Designing a nanobody against Microbotryum BQ2448_7271

The target was the BQ2448_7271 protein of Microbotryum, or possibly one domain of it. Its site spanned helical residues L37, K40, F41 and Y44, a loop from K48 to V53, and strand residues including L21, F77, F79, K81 and K86 to F89.

Target sequence: MPVQSIKSEAQYKEIVGASGLTAIQFIAPWDEASKSLAPKFEGYSLSKNFSNVKFYKADINEHEDIGMASGVKNHTFRFLKDGQVKAEFKGDNYAALEASRNCPTGINPLY

Starting nanobody: EVQLVESGGGLVQAGGSLRLSCVASGIAFGRLLLAWYRQPPGNERDWVATIFLFLQEYADSVKGRFTVSRDNAKNTLYLQMNSLEPEDTATYYCWDTLDKIWGQGTLVTVSS

Predicted starting complex, target first:
Amino acid sequence: MPVQSIKSEAQYKEIVGASGLTAIQFIAPWDEASKSLAPKFEGYSLSKNFSNVKFYKADINEHEDIGMASGVKNHTFRFLKDGQVKAEFKGDNYAALEASRNCPTGINPLY
Amino acid sequence: EVQLVESGGGLVQAGGSLRLSCVASGIAFGRLLLAWYRQPPGNERDWVATIFLFLQEYADSVKGRFTVSRDNAKNTLYLQMNSLEPEDTATYYCWDTLDKIWGQGTLVTVSS
Repeated sequence: MPVQSIKSEAQYKEIVGASGLTAIQFIAPWDEASKSLAPKFEGYSLSKNFSNVKFYKADINEHEDIGMASGVKNHTFRFLKDGQVKAEFKGDNYAALEASRNCPTGINPLY
Repeated sequence: EVQLVESGGGLVQAGGSLRLSCVASGIAFGRLLLAWYRQPPGNERDWVATIFLFLQEYADSVKGRFTVSRDNAKNTLYLQMNSLEPEDTATYYCWDTLDKIWGQGTLVTVSS
């Protein structure tokens, strides 16, 4: 299923409150990784292995209300299950190594 | 029911390589966020690597030597382990973070 654009705060709130698995790319046009990683995110959205996941994108520059509602200020991938944020990867090529620090539930237990 | 099955462990000489596999059975919710852990003999389970879609993170002790990857068509997570050291001896587990499921483990023994 192709990546669907989130175009309003109301739509964003509906999507993040939904049951099931949701993946969102928050696009920051000043961040080069937003452009370079978007085709890869699209590739996952079209894979049958992820047919149970709903894939979205939101441009936080075009839709400042979504940026404010989500608390996202820069390029971010966010994954939700049943309305709960389960994982988040922030940054661009310069901050790709940051991804592990920001998973409160799965990536960085005291593991 | 979702299950994870690791394979590919064995005895290898120091400096050698192994490829571990973790096959997920069923149509799992959690194939988006998969990880490798290892438990050295007599020790706690330590994080090794995580893959989130196409993003990868590694423990400092394995950076540059280990590579995590996935084959979506085969529902398989891989761990390529190069330049193995005796300290890498452990039972290796795959972990499905969203479904909270461990695999059974596969033993890797690195001899000097």

Every structure and binding outcome here was computed, not measured. Numbering is sequential along each chain, not an antibody scheme. Each candidate was made by mutating the incumbent, the best binder so far, and was compared with it.

(1) L32->F changed a CDR1 leucine that lay against target F50, V53 and F79. This form of the binder was predicted to grip about as tightly, so the incumbent stayed. In a shifted pose, the ring kept those partners and added target L21, suggesting that extra bulk was tolerated but earned little.

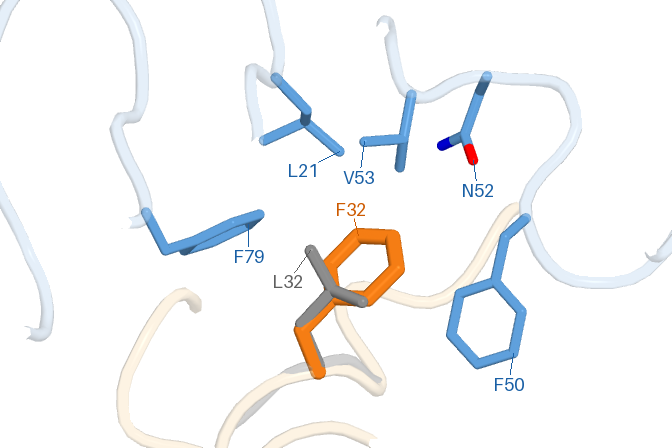
L32->F with target L21, F50, V53 and F79; in close-ups the old side chain is gray, the new one orange and the target blue. Each close-up shows one of several predicted models, with close polar atoms joined by dashes; the text follows the consensus of the predictions, so the two can differ.

(2) F54->Y + L55->I altered CDR2, where F54 touched target L37, K40, F41, Y44 and F77, and L55 touched target F77 and F89. The predicted outcome for engagement was a loss, and the pair was dropped. No reliable pose emerged. Either the added hydroxyl or the relocated branch may have fitted poorly.

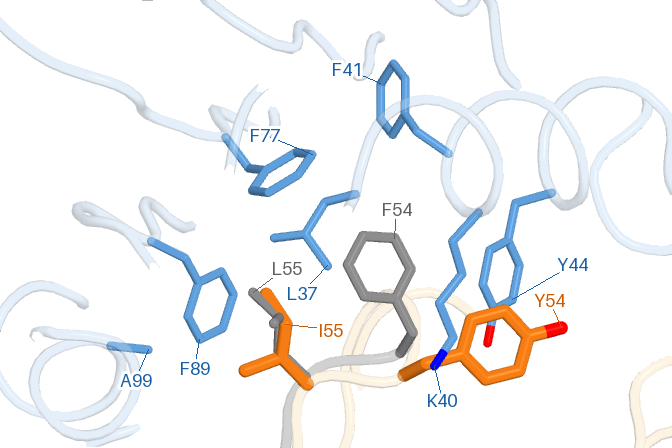
F54->Y + L55->I, overlaid on the earlier pose, with target L37, K40, F41, Y44, F77 and F89.

(3) R31->W + L33->V replaced CDR1 residues that only grazed the target, R31 at F50 and L33 at K86 and A87. Honestly, this mutant looked like a step backward in the prediction, and it was set aside. Its placement was uncertain, and such faint original contacts did not explain the loss.

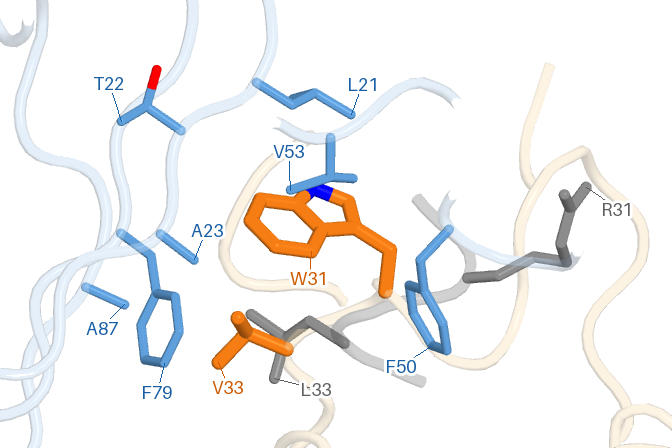
R31->W + L33->V with target L21, F50, V53, F79 and A87.

(4) F52->Y + L53->F changed CDR2 again. F52 rested on target F77, F79 and F89, while L53 sat against target F41, Y44 and F50, its backbone hydrogen-bonded to Y44. The binder was predicted to grip less tightly, leaving the incumbent in place. There was no trustworthy pose. A ring at 53 may have crowded the target's aromatics, though neither mutation was isolated.

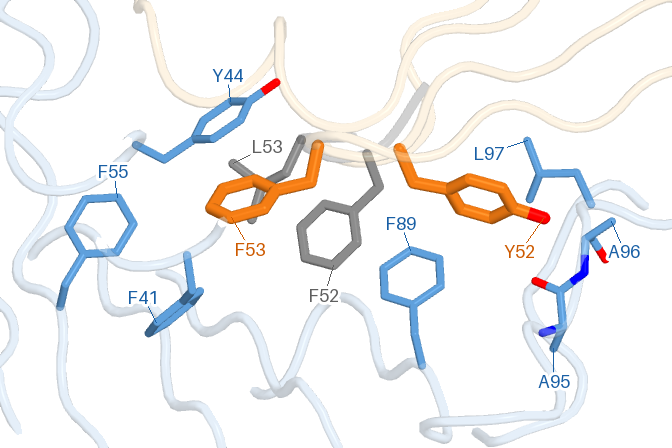
F52->Y + L53->F with target F41, Y44, F55 and F89.

(5) L53->V + T97->S shortened the leucine among target F41, Y44 and F50, and a CDR3 threonine touching target G106. The computed outcome was a loss, and neither mutation was kept. The complex could not be modelled confidently. Valine may have lacked leucine's reach, but serine could also have contributed.

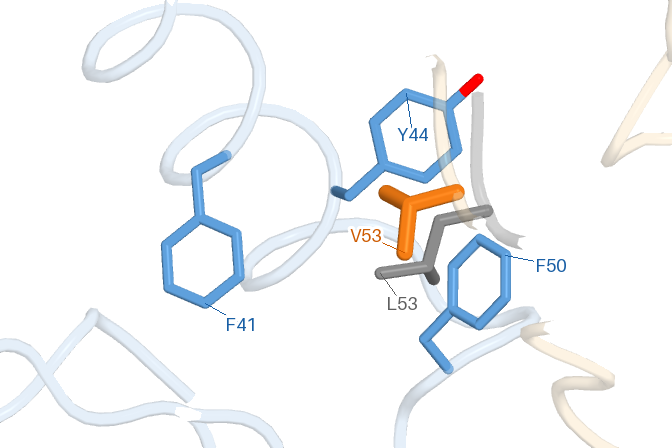
L53->V with target F41, Y44 and F50.

(6) A28->D + R31->L + F54->E replaced A28 and R31, which brushed target N52 and F50 respectively, and the ring lying on the target's L37 to Y44 stretch and F77. This mutant looked like a wash in the prediction, so the incumbent remained. The pose moved, and E54 formed a salt bridge with target K40. D28 formed another with target K81, touched L21 and made a backbone hydrogen bond to N52, while binder L31 stayed marginal. New charge pairs plausibly offset the lost aromatic packing.

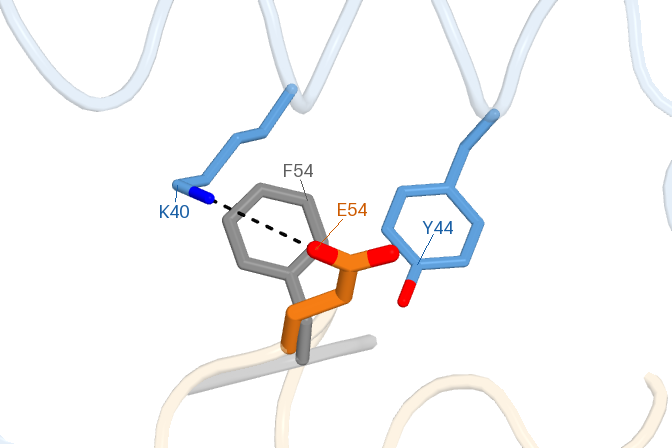
F54->E with target K40 and Y44, the old binder overlaid on the new pose.

(7) F29->H + F54->L + L98->F touched all three CDRs. F29 met target L21, F54 covered the helical patch, and L98 lay on target F79 and K86 with a backbone hydrogen bond to K81. This form was predicted to grip far less tightly and was discarded. With no dependable pose and three hydrophobic contacts altered together, the cause stayed unresolved.

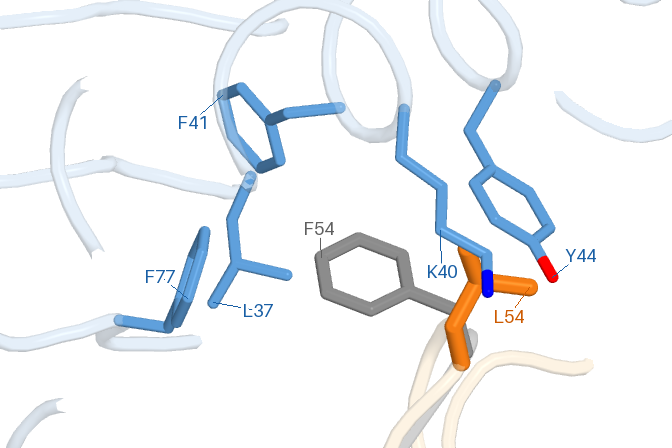
F54->L, overlaid on the earlier pose, with target L37, K40, F41, Y44 and F77.

(8) L53->E put a carboxylate where leucine had contacted target F41, Y44 and F50. The predicted outcome was a large loss, and the incumbent held. No credible pose resulted. Burying a charge among aromatic rings, away from water, was the likely penalty.

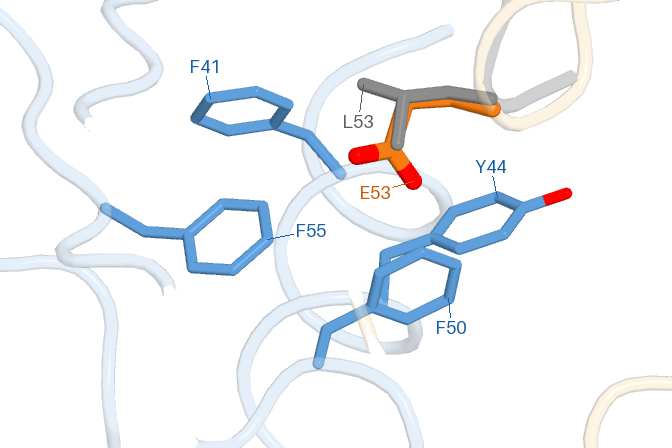
L53->E, overlaid on the earlier pose, with target F41, Y44, F50 and F55.

(9) L32->R + L53->V replaced the leucine on target F50, V53 and F79 and the one on target F41, Y44 and F50. Honestly, the modelled mutant looked like a long step backward, and it was not kept. Its pose was undetermined. Arginine probably suited the greasy patch poorly, perhaps compounding a shortened side chain at 53.

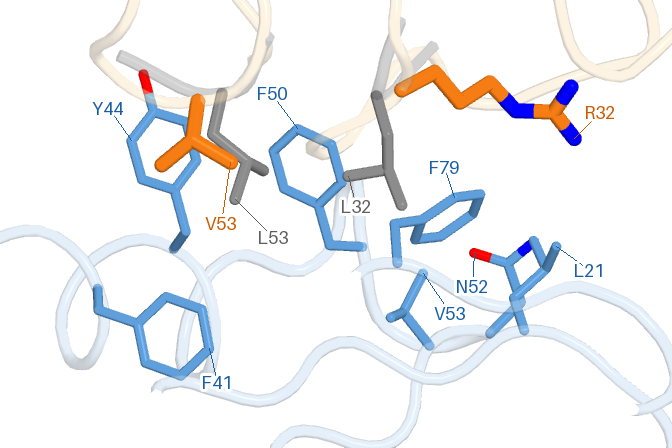
L32->R + L53->V, overlaid on the earlier pose, with target F41, Y44, F50, V53 and F79.

(10) L53->S put a small polar residue in place of the leucine against target F41, Y44 and F50. This form was predicted to hold less tightly and was dropped. Again the placement was unreliable. Serine presumably left the aromatic pocket unfilled, at less cost than glutamate's charge.

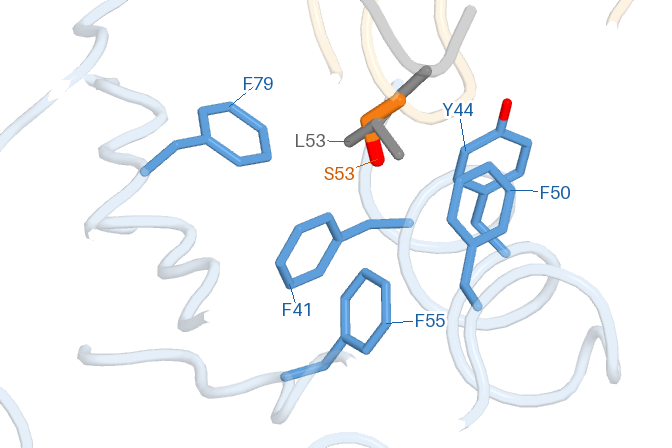
L53->S with target F41, Y44, F50, F55 and F79.

(11) L33->W enlarged a residue that only skimmed target K86 and A87. The computed outcome for engagement was a loss, so the incumbent stayed. No firm pose was found. The indole may have been too bulky beside the target strand.

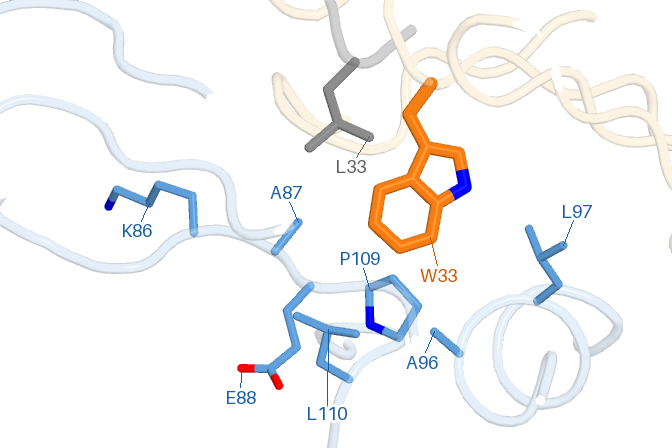
L33->W with target K86, A87, E88 and L97.

(12) F52->Y + L98->M changed the ring on target F77, F79 and F89 and the leucine on target F79 and K86. This mutant looked like a large improvement in the prediction and became the incumbent. In a shifted pose, Y52 met target F79, A87 and F89. M98 kept the old contacts, including the backbone bond to target K81, and now also packed against K81. Binder G30 gained a backbone hydrogen bond with target N49. Flexible methionine may have eased this reseating, though the credit could not be divided. The result also pointed to L53->F as the likelier problem in candidate 4.

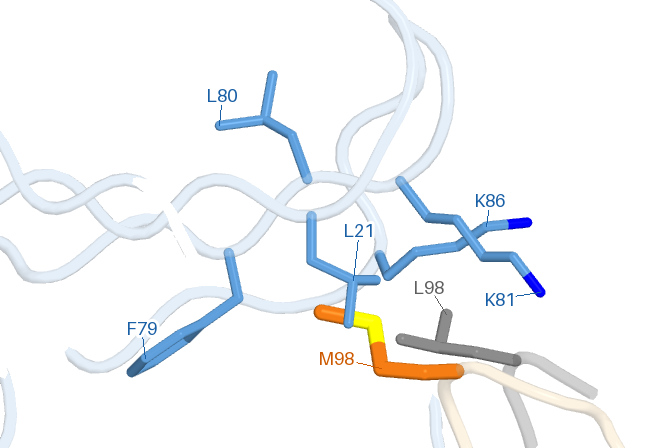
L98->M with target L21, F79, L80, K81 and K86.

(13) L32->P replaced a leucine now touching target L21, F50 and V53. The proline form was predicted to grip more tightly and was carried forward. The pose shifted, P32 retained only target L21, and binder M98 lost its hold on target K81. These contacts did not explain the gain; proline may have stiffened CDR1 in a useful shape.

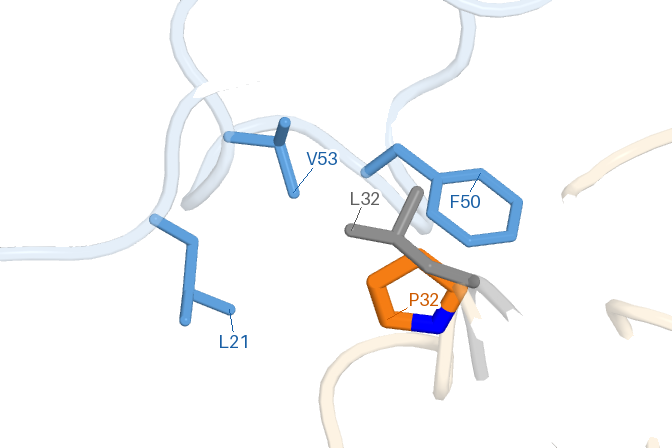
L32->P with target L21, F50 and V53.

(14) G30->S + L33->V + K100->D changed the glycine bonded to target N49's backbone, a leucine now on target F79 and A87, and a CDR3 lysine close to target K86. The predicted outcome was an improvement, and all three were kept. S30 preserved the bond and added packing on target N49 and F50, V33 kept its partners, and D100 had no stable contact. As the pose moved, binder Y52 reached target E88, while hydrogen bonds from binder L53 and framework N72 were lost. Relief of lysine-to-lysine repulsion and serine's added contact were both plausible causes.

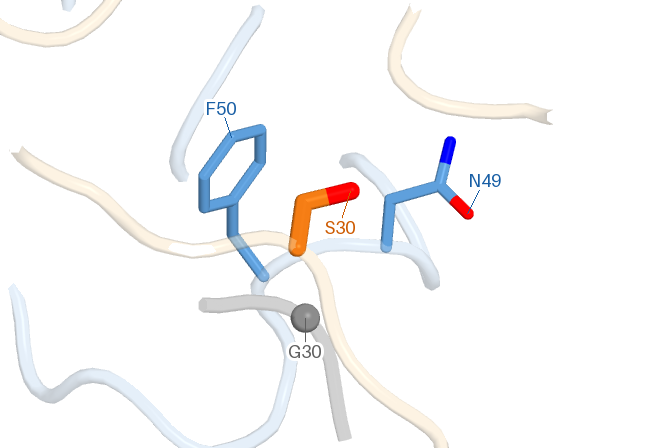
G30->S with target N49 and F50.

(15) F29->Y + Y52->F + L55->N altered F29 on target N52, L55 on target F77 and F89, and Y52, which lay on the target's strands and hydrogen-bonded to its E88 backbone. Honestly, the prediction looked like a major step backward, and the incumbent stood. The pose shifted, with Y29 still on target N52, but F52 lost target E88 and N55 lost target F77. The missing hydroxyl and a polar amide on an aromatic surface may both have hurt.

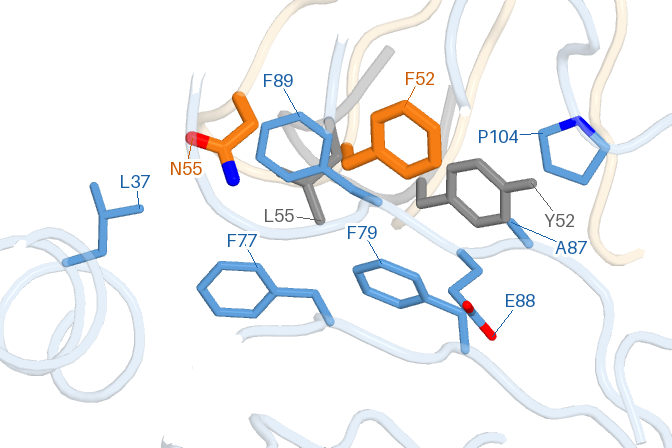
Y52->F + L55->N with target F77, F79, A87, E88 and F89.

(16) R31->I + T97->V replaced marginal residues, R31 near target F50 and T97 by now near target K86 and A87. This form was predicted to grip more tightly and became the incumbent. I31 remained peripheral, but V97 packed against target K86. In the adjusted pose, binder P32 reached target F50 and binder L55 reached target L37. Swapping a hydroxyl for a methyl may have suited the lysine's hydrocarbon stem, although removing arginine could also have helped.

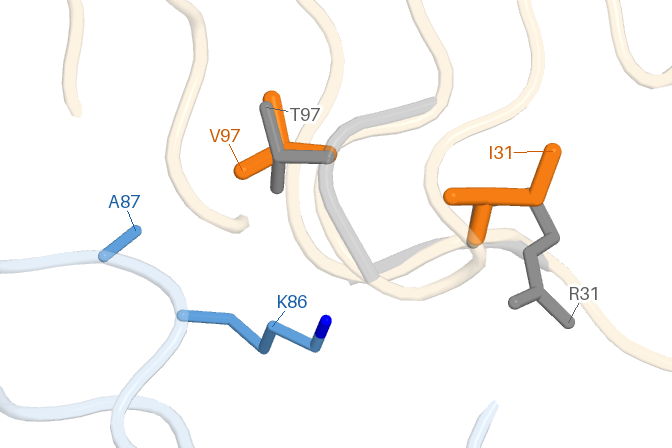
R31->I + T97->V with target K86 and A87.

(17) F29->L + L55->D changed the ring on target N49 and N52 and the leucine on target L37, F77 and F89. The computed outcome was a large loss, and the pair was rejected. L29 kept only target N52, and D55 only target F89. Binder L53 regained its bond to target Y44, but binder P32 and Y52 lost some packing. As in candidate 15, polarity at 55 was a likely cause, though position 29 changed both times too.

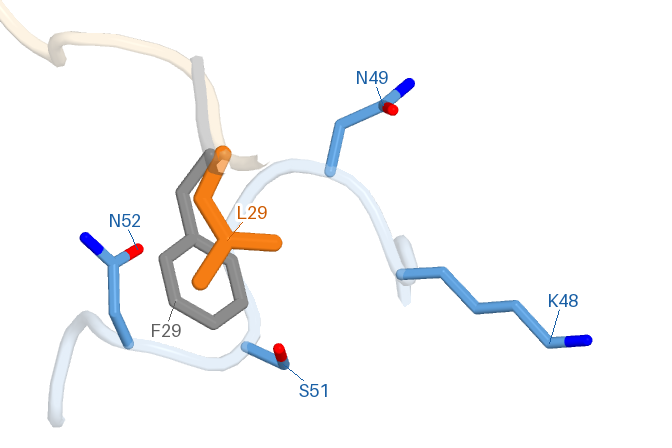
F29->L with target K48, N49, S51 and N52.

(18) V33->E + L53->A replaced the valine on target F79 and A87 and the leucine amid target F41, Y44, F50 and F79. This mutant looked like a big step backward in the prediction and was not adopted. No convincing pose emerged. A charge against a nonpolar strand surface and an underfilled pocket were both likely costs.

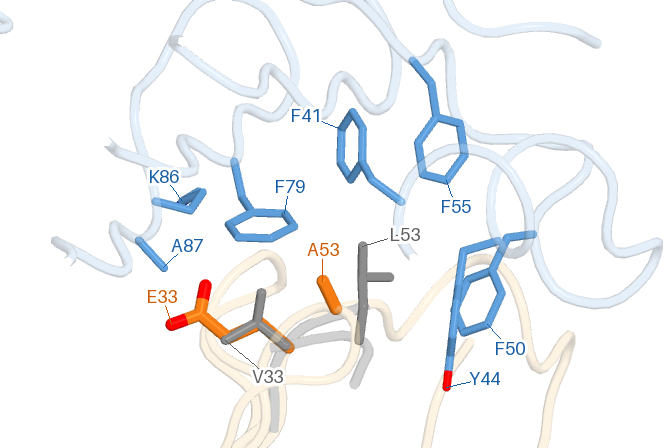
V33->E + L53->A, overlaid on the earlier pose, with target F41, Y44, F50, F79 and A87.

The best design was candidate 16, carrying G30->S + R31->I + L32->P + L33->V + F52->Y + T97->V + L98->M + K100->D. It had a confidently modelled interface and was predicted to bind far better than the start.

Final nanobody: EVQLVESGGGLVQAGGSLRLSCVASGIAFSIPVLAWYRQPPGNERDWVATIYLFLQEYADSVKGRFTVSRDNAKNTLYLQMNSLEPEDTATYYCWDVMDDIWGQGTLVTVSS

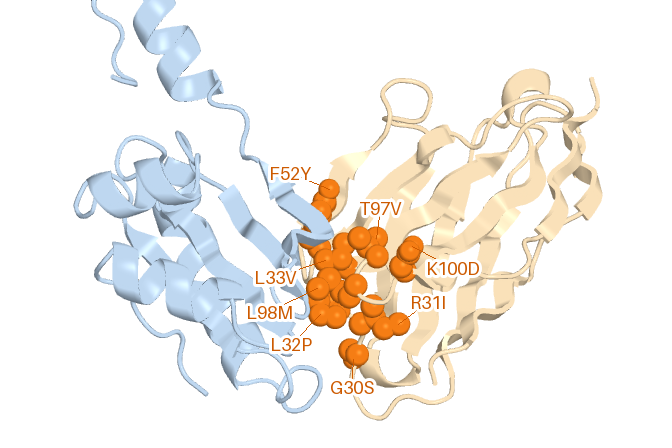
The final complex, with the target pale blue, the binder pale orange and the side chains that differ from the start as orange spheres.

The predictions favored a hydrophobic CDR2 on this target's aromatic surface. Binder position 53 was best left as leucine among target F41, Y44, F50 and F79, since every candidate replacing it fared worse. Binder F54 covered the helical patch, with glutamate near target K40 breaking even alongside other mutations, and binder L55 spanned target L37, F77 and F89. Tyrosine at binder 52 offered both ring packing and a hydrogen bond to target E88.

Around that core, the predictions favored F29 and S30 against the target's N49 loop, proline at 32 and a modest hydrophobe at 33. In CDR3 they favored nonpolar V97 and M98 against target K86, with D99 paired to target K81. They argued against charged or small polar residues at 53 and tryptophan at 33. On the weaker evidence of combined mutations, they also discouraged polar residues at 55, charge at 32 or 33, and a positive side chain beside target K86.